# Antibody Fv designs against a DUF5615 domain-containing protein

The target was a DUF5615 domain-containing protein from a Verrucomicrobiota bacterium.

Target sequence: MVESAKFFGALNAEEAAQISKRHNVTWVIAYDADRLARNSAPILEHPVSPNAFCYLLDRRPSEVPPFLRLMAQTGRFKLFRALNP

Starting Fv, with its heavy chain (HC) and light chain (LC) each numbered sequentially: VH: QVQLVQSGAEVKKPGSSVKVSCKASGYTFTTAYINWVRQAPGQGLEWMGRIDPYDGKTDYNGKFKGRVTITADKSTSTAYMELSSLRSEDTAVYYCARSPIFNPKLNYWGQGTLVTVSS VL: DIVMTQTPLSLPVTPGEPASISCRSSKSLENKYGFDYLYWYLQKPGQSPQLLIYQVDQLQSGVPDRFSGSGSGTDFTLKISRVEAEDVGVYYCAQALELPYTFGGGTKVEIK

Predicted structure:
């Protein structure tokens, strides 16, 4: 869906947080950023930047914005809780 | 194994300029900000500015009002901070520090570069 | 610019005892999504600063759990449950809600 593609393709914390709040996101799973980027690019009608959120979630999970907390990491999977104070 | 290695100490005269380098390794240079923070002797920390090495966009502390210029060279994974019109109060240790784009924590720091400004 | 005020300026401690450092900001550090952008750094003697705590209460990797952070809005606290000799140095709070990022004046923790 377009909003999921925008979320994973986000280039800053504000953009990602806005989408999370708008859709009442509660959990995020990340495990294959290359596949997510590939699937998202046609929907967004442009390539996904190597600095996009999906790569952060998959490859640098300790550096996520404050609205996400890394809850578990097993194998390739990263599970985040989305916080909505 | 993220590492930021800075250039060596410098002694400068008032009115001159200094350019400090910060070579990054252990991560993809274009995925995080490089910040510059200084510390005068016996004093606290003062944020000077940052660069996004991906596109070269900079943000500066207005206190320095055009005296600071931050650049990055992607080919060498090196950031630079240039401070012009030096004054004695610019005597400080200058640090580079990495921060994630999505969370502004300064999680890796260089070793610092002492710049002494004296007549 | 957001002004960050730390107390005390100097904190002599006995090893094994608790320590507490206060940080206050001149405006709320809460962003529009409800998250406070308050950070704690430690500068040990002769070293560069190191991140201890981000987003008020999140321990950086490798930081012992005797460190904790709390607070919201404009009033924040760093606590060390049992001070060890390696904890000496200057502690700085910092805000990263808005540019320019600003630091508190520091709290020097030393063994007496």

All structures and binding changes described here were computed predictions, not measurements.

## HC p.Thr31Leu

HC Thr31, in CDR-H1, packed against target Arg60 in the starting design, which served as the first baseline. With leucine there, the design was predicted to bind worse and could not be placed reliably on the target. A larger, purely hydrocarbon side chain may have been a poor neighbor for the charged arginine.

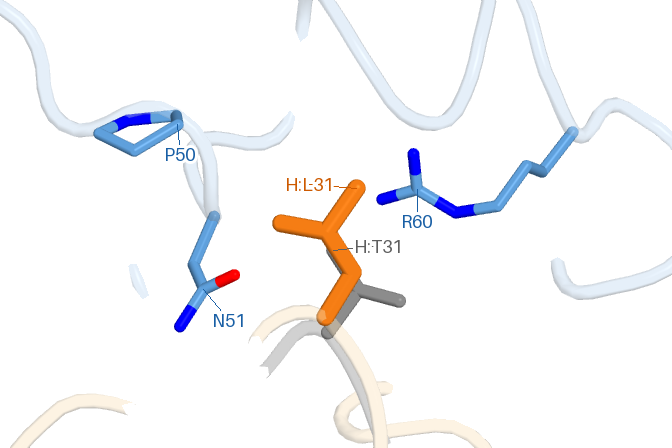
HC p.Thr31Leu is shown near target Pro50, Asn51 and Arg60, with the old side chain gray, the new one orange and target residues blue. Only one of the repeated predictions is pictured each time, with dashes for its possible hydrogen bonds; the text follows the consensus of the predictions, so the two can differ.

## HC p.Thr31Asn

The same threonine beside target Arg60 was replaced with asparagine. Predicted affinity decreased sharply, and the binding arrangement was again uncertain. Polarity alone apparently did not suit the position, though no contacts were available to explain the size of the loss.

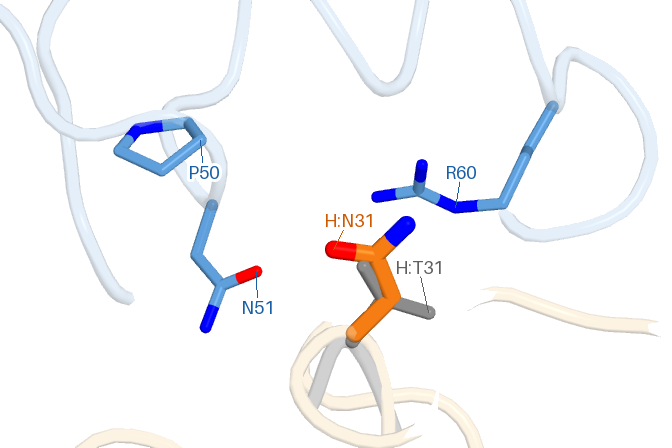
HC p.Thr31Asn is shown with target Pro50, Asn51 and Arg60.

## HC p.Asp52Asn

HC Asp52, in CDR-H2, had no consistent contact with the target. Exchanging it for asparagine was predicted to be beneficial, and this design became the baseline. The new amide only grazed target Asn51. It may have been easier to accommodate at the interface than a carboxylate with no charged partner on the target.

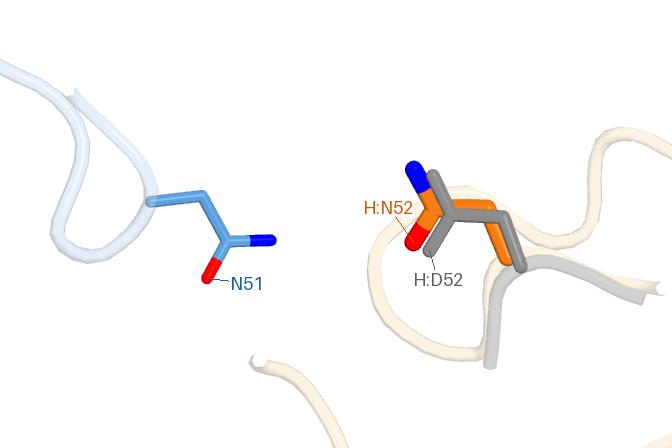
HC p.Asp52Asn is shown beside target Asn51.

## HC p.Ile101Leu and HC p.Phe102Asn

In CDR-H3, HC Ile101 brushed target Leu11, while HC Phe102 sat against target Ala10, Leu11, Asn12, Ala13, Phe53, Leu56 and Pro65. Replacing them with leucine and asparagine was predicted to be severely damaging, and no dependable complex emerged. Taking an aromatic ring out of a mostly hydrophobic pocket was the likelier cause, but this design did not separate the two replacements.

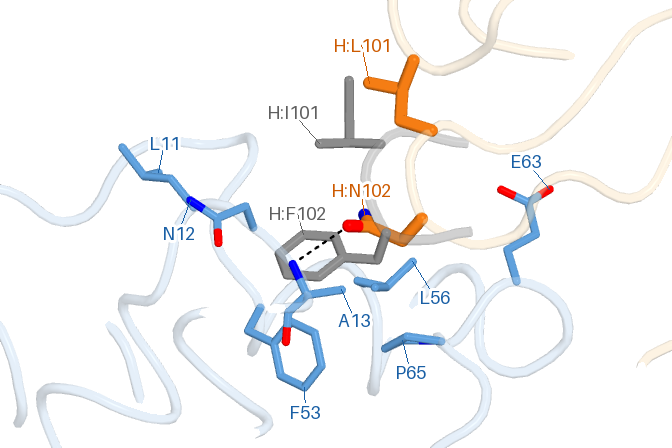
HC p.Ile101Leu and p.Phe102Asn are shown with target Leu11, Asn12, Ala13, Phe53, Leu56, Glu63 and Pro65.

## LC p.Tyr37Asn

LC Tyr37, in CDR-L1, rested on target Pro66. The asparagine design was expected to be a much weaker binder, and its position on the target was unresolved. Aromatic rings pack well against proline, and a short amide probably could not supply the same surface.

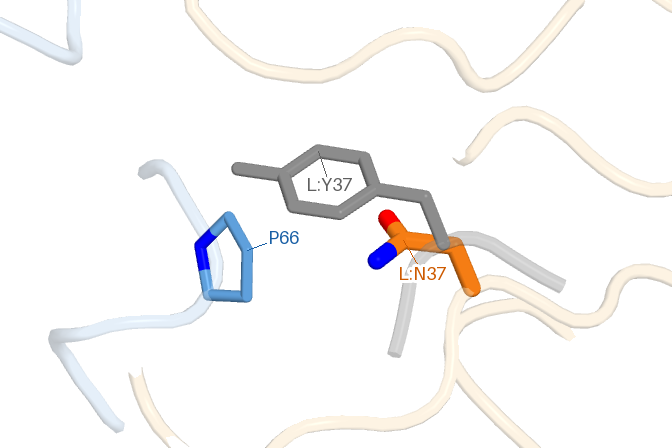
LC p.Tyr37Asn is shown beside target Pro66.

## HC p.Lys57Gly

HC Lys57 lay in CDR-H2 without any lasting target contact. With glycine in its place, predicted affinity decreased. Glycine made no lasting contact either, although HC Ile101 now packed on target Asn51. The contacts did not explain the loss; a more flexible loop was one possibility.

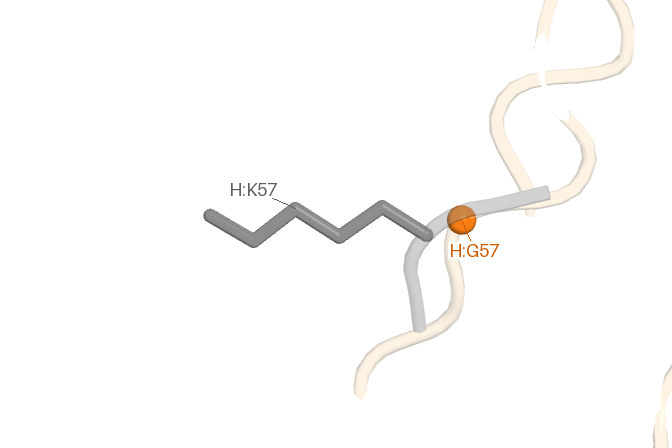
HC p.Lys57Gly is shown with no target residue near enough to draw.

## LC p.Phe35Trp

LC Phe35, in CDR-L1, covered a hydrophobic patch formed by target loop residues Pro66, Phe67, Leu83 and Pro85. Enlarging it to tryptophan was predicted to be strongly deleterious. The indole reached the same residues, but hydrogen bonds from LC Tyr33 to target Glu14 and from LC Gln58 to target Arg69 disappeared. The extra bulk may have shifted the light chain against the target.

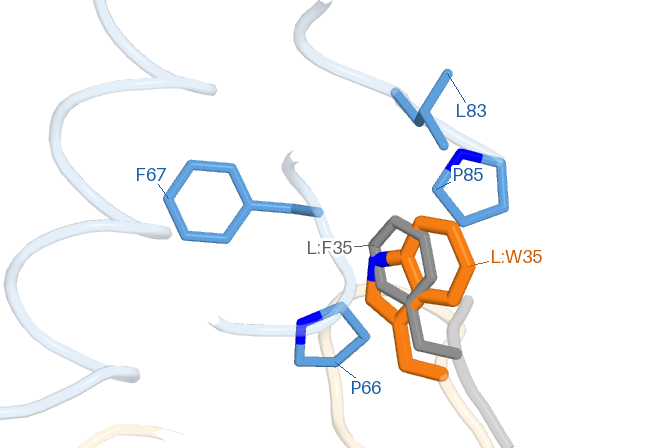
LC p.Phe35Trp is shown with target Pro66, Phe67, Leu83 and Pro85.

## HC p.Ile101Leu and LC p.Tyr33Phe

Leucine replaced HC Ile101, which lightly touched target Leu11. Phenylalanine replaced LC Tyr33, a CDR-L1 residue that lay along a target helix at Glu14, Ala17, Gln18 and Lys21 and hydrogen-bonded to Glu14. The pair was predicted to be advantageous, and both replacements entered the baseline.

LC Phe33 kept the helix packing without the hydrogen bond, and LC Lys32 added packing to its salt bridge with target Glu14. HC Leu101 packed on target Asn51, a contact that HC Tyr54 lost. The hydroxyl therefore seemed dispensable, although neither replacement could be credited alone.

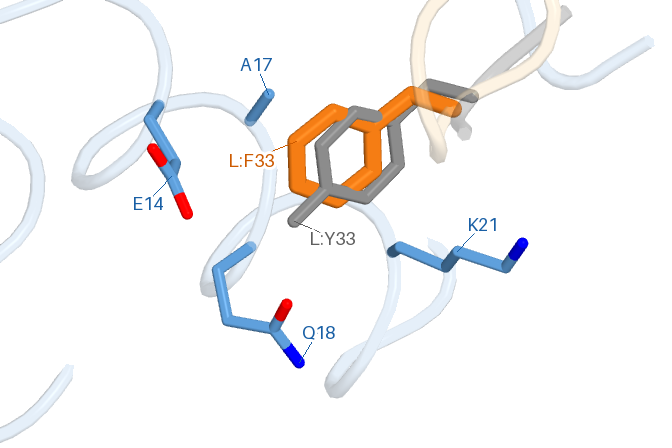
LC p.Tyr33Phe is shown with target Glu14, Ala17, Gln18 and Lys21.

## HC p.Phe102Arg

Arginine replaced HC Phe102 in the pocket lined by target Leu11, Phe53, Leu56 and their neighbors. This design was predicted to bind far worse. The arginine hydrogen-bonded to the backbone of target Leu11 and Asn51 and still packed on Leu11, Ala13, Leu56 and Pro65, but no longer on Ala10, Asn12 or Phe53. LC Phe33 also lost its packing on target Lys21. The new hydrogen bonds probably could not repay the loss of the ring and the cost of putting a charge in a nonpolar site.

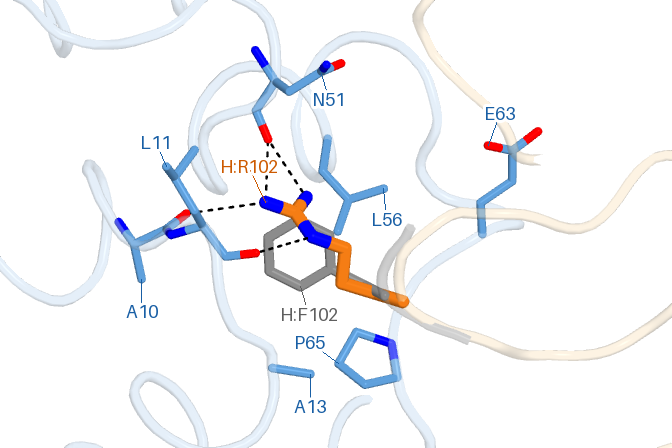
HC p.Phe102Arg is shown with target Ala10, Leu11, Ala13, Asn51, Leu56, Glu63 and Pro65.

## HC p.Lys105Ser and LC p.Phe33Tyr

HC Lys105, in CDR-H3, hydrogen-bonded to the backbone of target Ser62, and LC Phe33 packed along the target helix from Glu14 to Lys21. With serine at the first position and tyrosine restored at the second, the design was expected to be a weaker binder.

HC Ser105 had no stable target contact, while HC Asn107 gained a hydrogen bond to target Glu63. LC Tyr33 recovered its bond to target Glu14, but LC Lys32 stopped packing on that residue. Either replacement could have been responsible, and serine was probably too short to do the lysine's job.

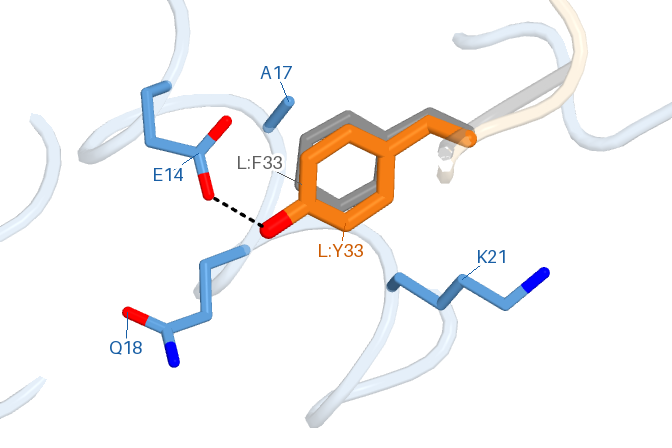
LC p.Phe33Tyr is shown with target Glu14, Ala17, Gln18 and Lys21.

## HC p.Tyr54Lys and HC p.Lys105Ala

HC Tyr54, in CDR-H2, packed on target Pro50, and HC Lys105 bonded to the backbone of target Ser62. Changing them to lysine and alanine was predicted to be highly damaging. HC Lys54 merely skimmed target Ser49 and Asn51, and HC Ala105 held no steady contact. HC Asn107 again bonded to target Glu63, which apparently did not compensate. Both the lost proline packing and the lost backbone bond may have contributed.

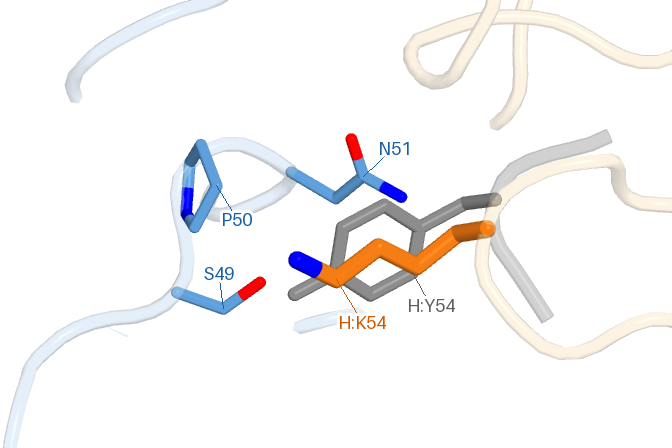
HC p.Tyr54Lys is shown with target Ser49, Pro50 and Asn51.

## LC p.Phe35Val

Valine replaced LC Phe35 over target Pro66, Phe67, Leu83 and Pro85. Predicted affinity decreased steeply, and the design had no trustworthy placement. Valine was hydrophobic but probably too small to span the patch. Together with the tryptophan result, this suggested a narrow size preference.

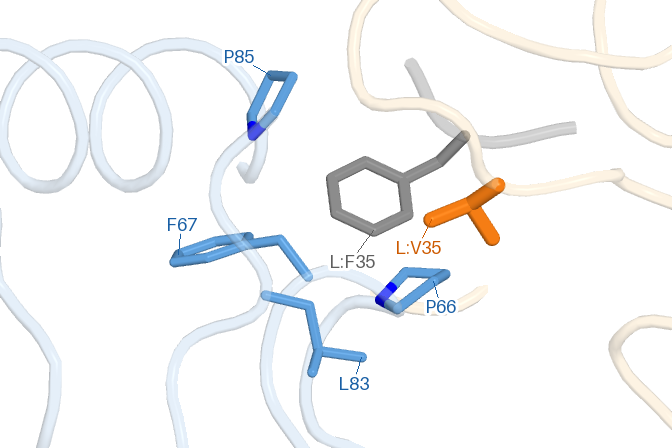
LC p.Phe35Val is shown with target Pro66, Phe67, Leu83 and Pro85.

## HC p.Pro100Lys and LC p.Lys32Tyr

HC Pro100, in CDR-H3, packed on target Glu63, and LC Lys32, in CDR-L1, packed on and formed a salt bridge with target Glu14. The design carrying lysine and tyrosine at these positions was predicted to bind much worse, and its docking was uncertain. Tyrosine could not preserve the charge pair, and removing proline may have loosened the loop that carried HC Phe102. Their separate effects were unknown.

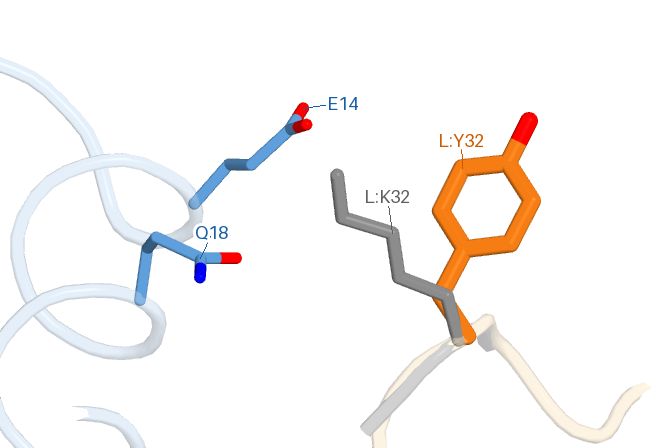
LC p.Lys32Tyr, overlaid on the baseline's pose, is shown with target Glu14 and Gln18.

## HC p.Asn107Gln

HC Asn107, in CDR-H3, made only a glancing contact with target Glu63. Lengthening it to glutamine was predicted to be neutral, so the baseline kept asparagine. Glutamine touched Glu63 just as lightly, consistent with a peripheral position where either amide fitted.

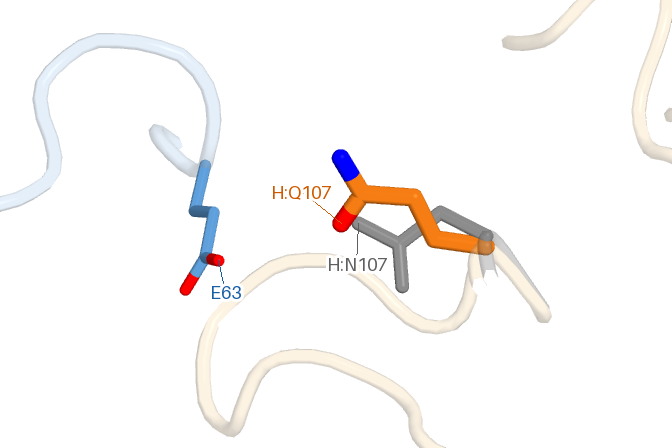
HC p.Asn107Gln is shown beside target Glu63.

## HC p.Leu101Asp and LC p.Phe35Ile

HC Leu101 packed on target Asn51, and LC Phe35 covered the target patch around Pro66 and Phe67. Aspartate and isoleucine together were predicted to be severely deleterious, leaving no reliable model of the complex. Isoleucine may have covered the patch poorly, as suspected for valine, and aspartate put a charge next to the hydrophobic HC Phe102. The loss could not be assigned to either alone.

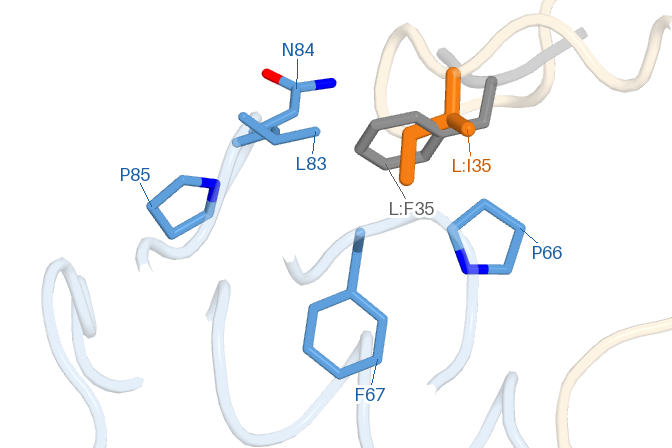
LC p.Phe35Ile is shown with target Pro66, Phe67, Leu83, Asn84 and Pro85.

## HC p.Thr31Asp

HC Thr31, still packed against target Arg60, was replaced with aspartate. Predicted affinity increased, and the replacement was kept. HC Asp31 retained the packing and added a salt bridge to Arg60. Nearby, HC Asn52 hydrogen-bonded to target Asn51, HC Tyr54 regained its packing on that residue, and HC Phe102 also reached target Ala52.

Because similarly sized asparagine and hydrophobic leucine had both lowered predicted affinity, albeit in an earlier baseline, the negative charge was the likely benefit. It may also have eased repulsion between target Arg60 and nearby HC Arg98.

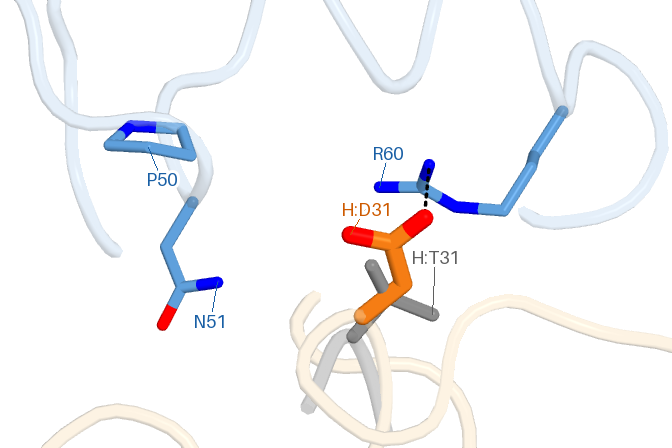
HC p.Thr31Asp is shown with target Pro50, Asn51 and Arg60.

## Resulting design

The best design overall combined HC p.Thr31Asp, HC p.Asp52Asn, HC p.Ile101Leu and LC p.Tyr33Phe. It was predicted to bind far better than the starting Fv, with a confidently modelled interface.

Its sequence: VH: QVQLVQSGAEVKKPGSSVKVSCKASGYTFTDAYINWVRQAPGQGLEWMGRINPYDGKTDYNGKFKGRVTITADKSTSTAYMELSSLRSEDTAVYYCARSPLFNPKLNYWGQGTLVTVSS VL: DIVMTQTPLSLPVTPGEPASISCRSSKSLENKFGFDYLYWYLQKPGQSPQLLIYQVDQLQSGVPDRFSGSGSGTDFTLKISRVEAEDVGVYYCAQALELPYTFGGGTKVEIK

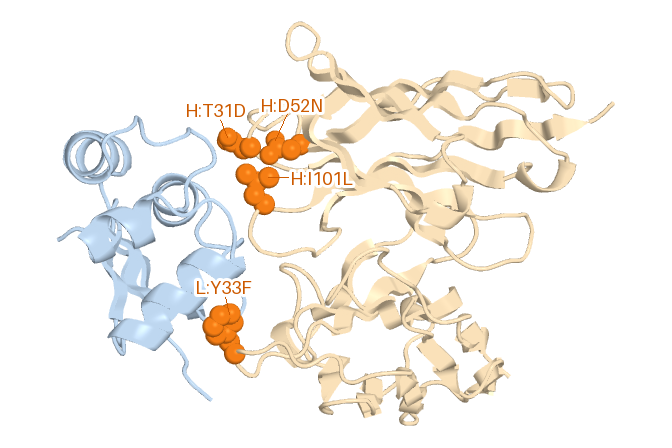
The whole complex is shown with the target pale blue, the Fv pale orange and side chains that differ from the start as orange spheres.

## What the predictions favored against this target

The predictions favored aromatic side chains on the target's hydrophobic surfaces: HC Phe102 in the pocket around Leu11, Phe53 and Leu56, LC Phe35 on the Pro66, Phe67, Leu83 and Pro85 patch, and LC Tyr37 against Pro66. LC Phe33 along the Glu14 to Lys21 helix, HC Leu101 against Asn51 and HC Tyr54 on Pro50 were also part of the preferred design, though they were only varied in pairs with other replacements.

Around this core, the preferred design paired HC Asp31 with target Arg60, HC Arg98 with target Glu63 and LC Lys32 with target Glu14. It had a neutral amide at HC 52 facing target Asn51, and HC Lys105 reaching the backbone of target Ser62. HC Arg98 was never varied, and HC 107 accepted either amide.

The predictions argued against polar or charged residues at HC 102, larger or smaller side chains at LC 35, asparagine at LC 37, leucine or asparagine at HC 31, and glycine at HC 57. Extra hydrogen bonds did not rescue designs that had lost aromatic packing.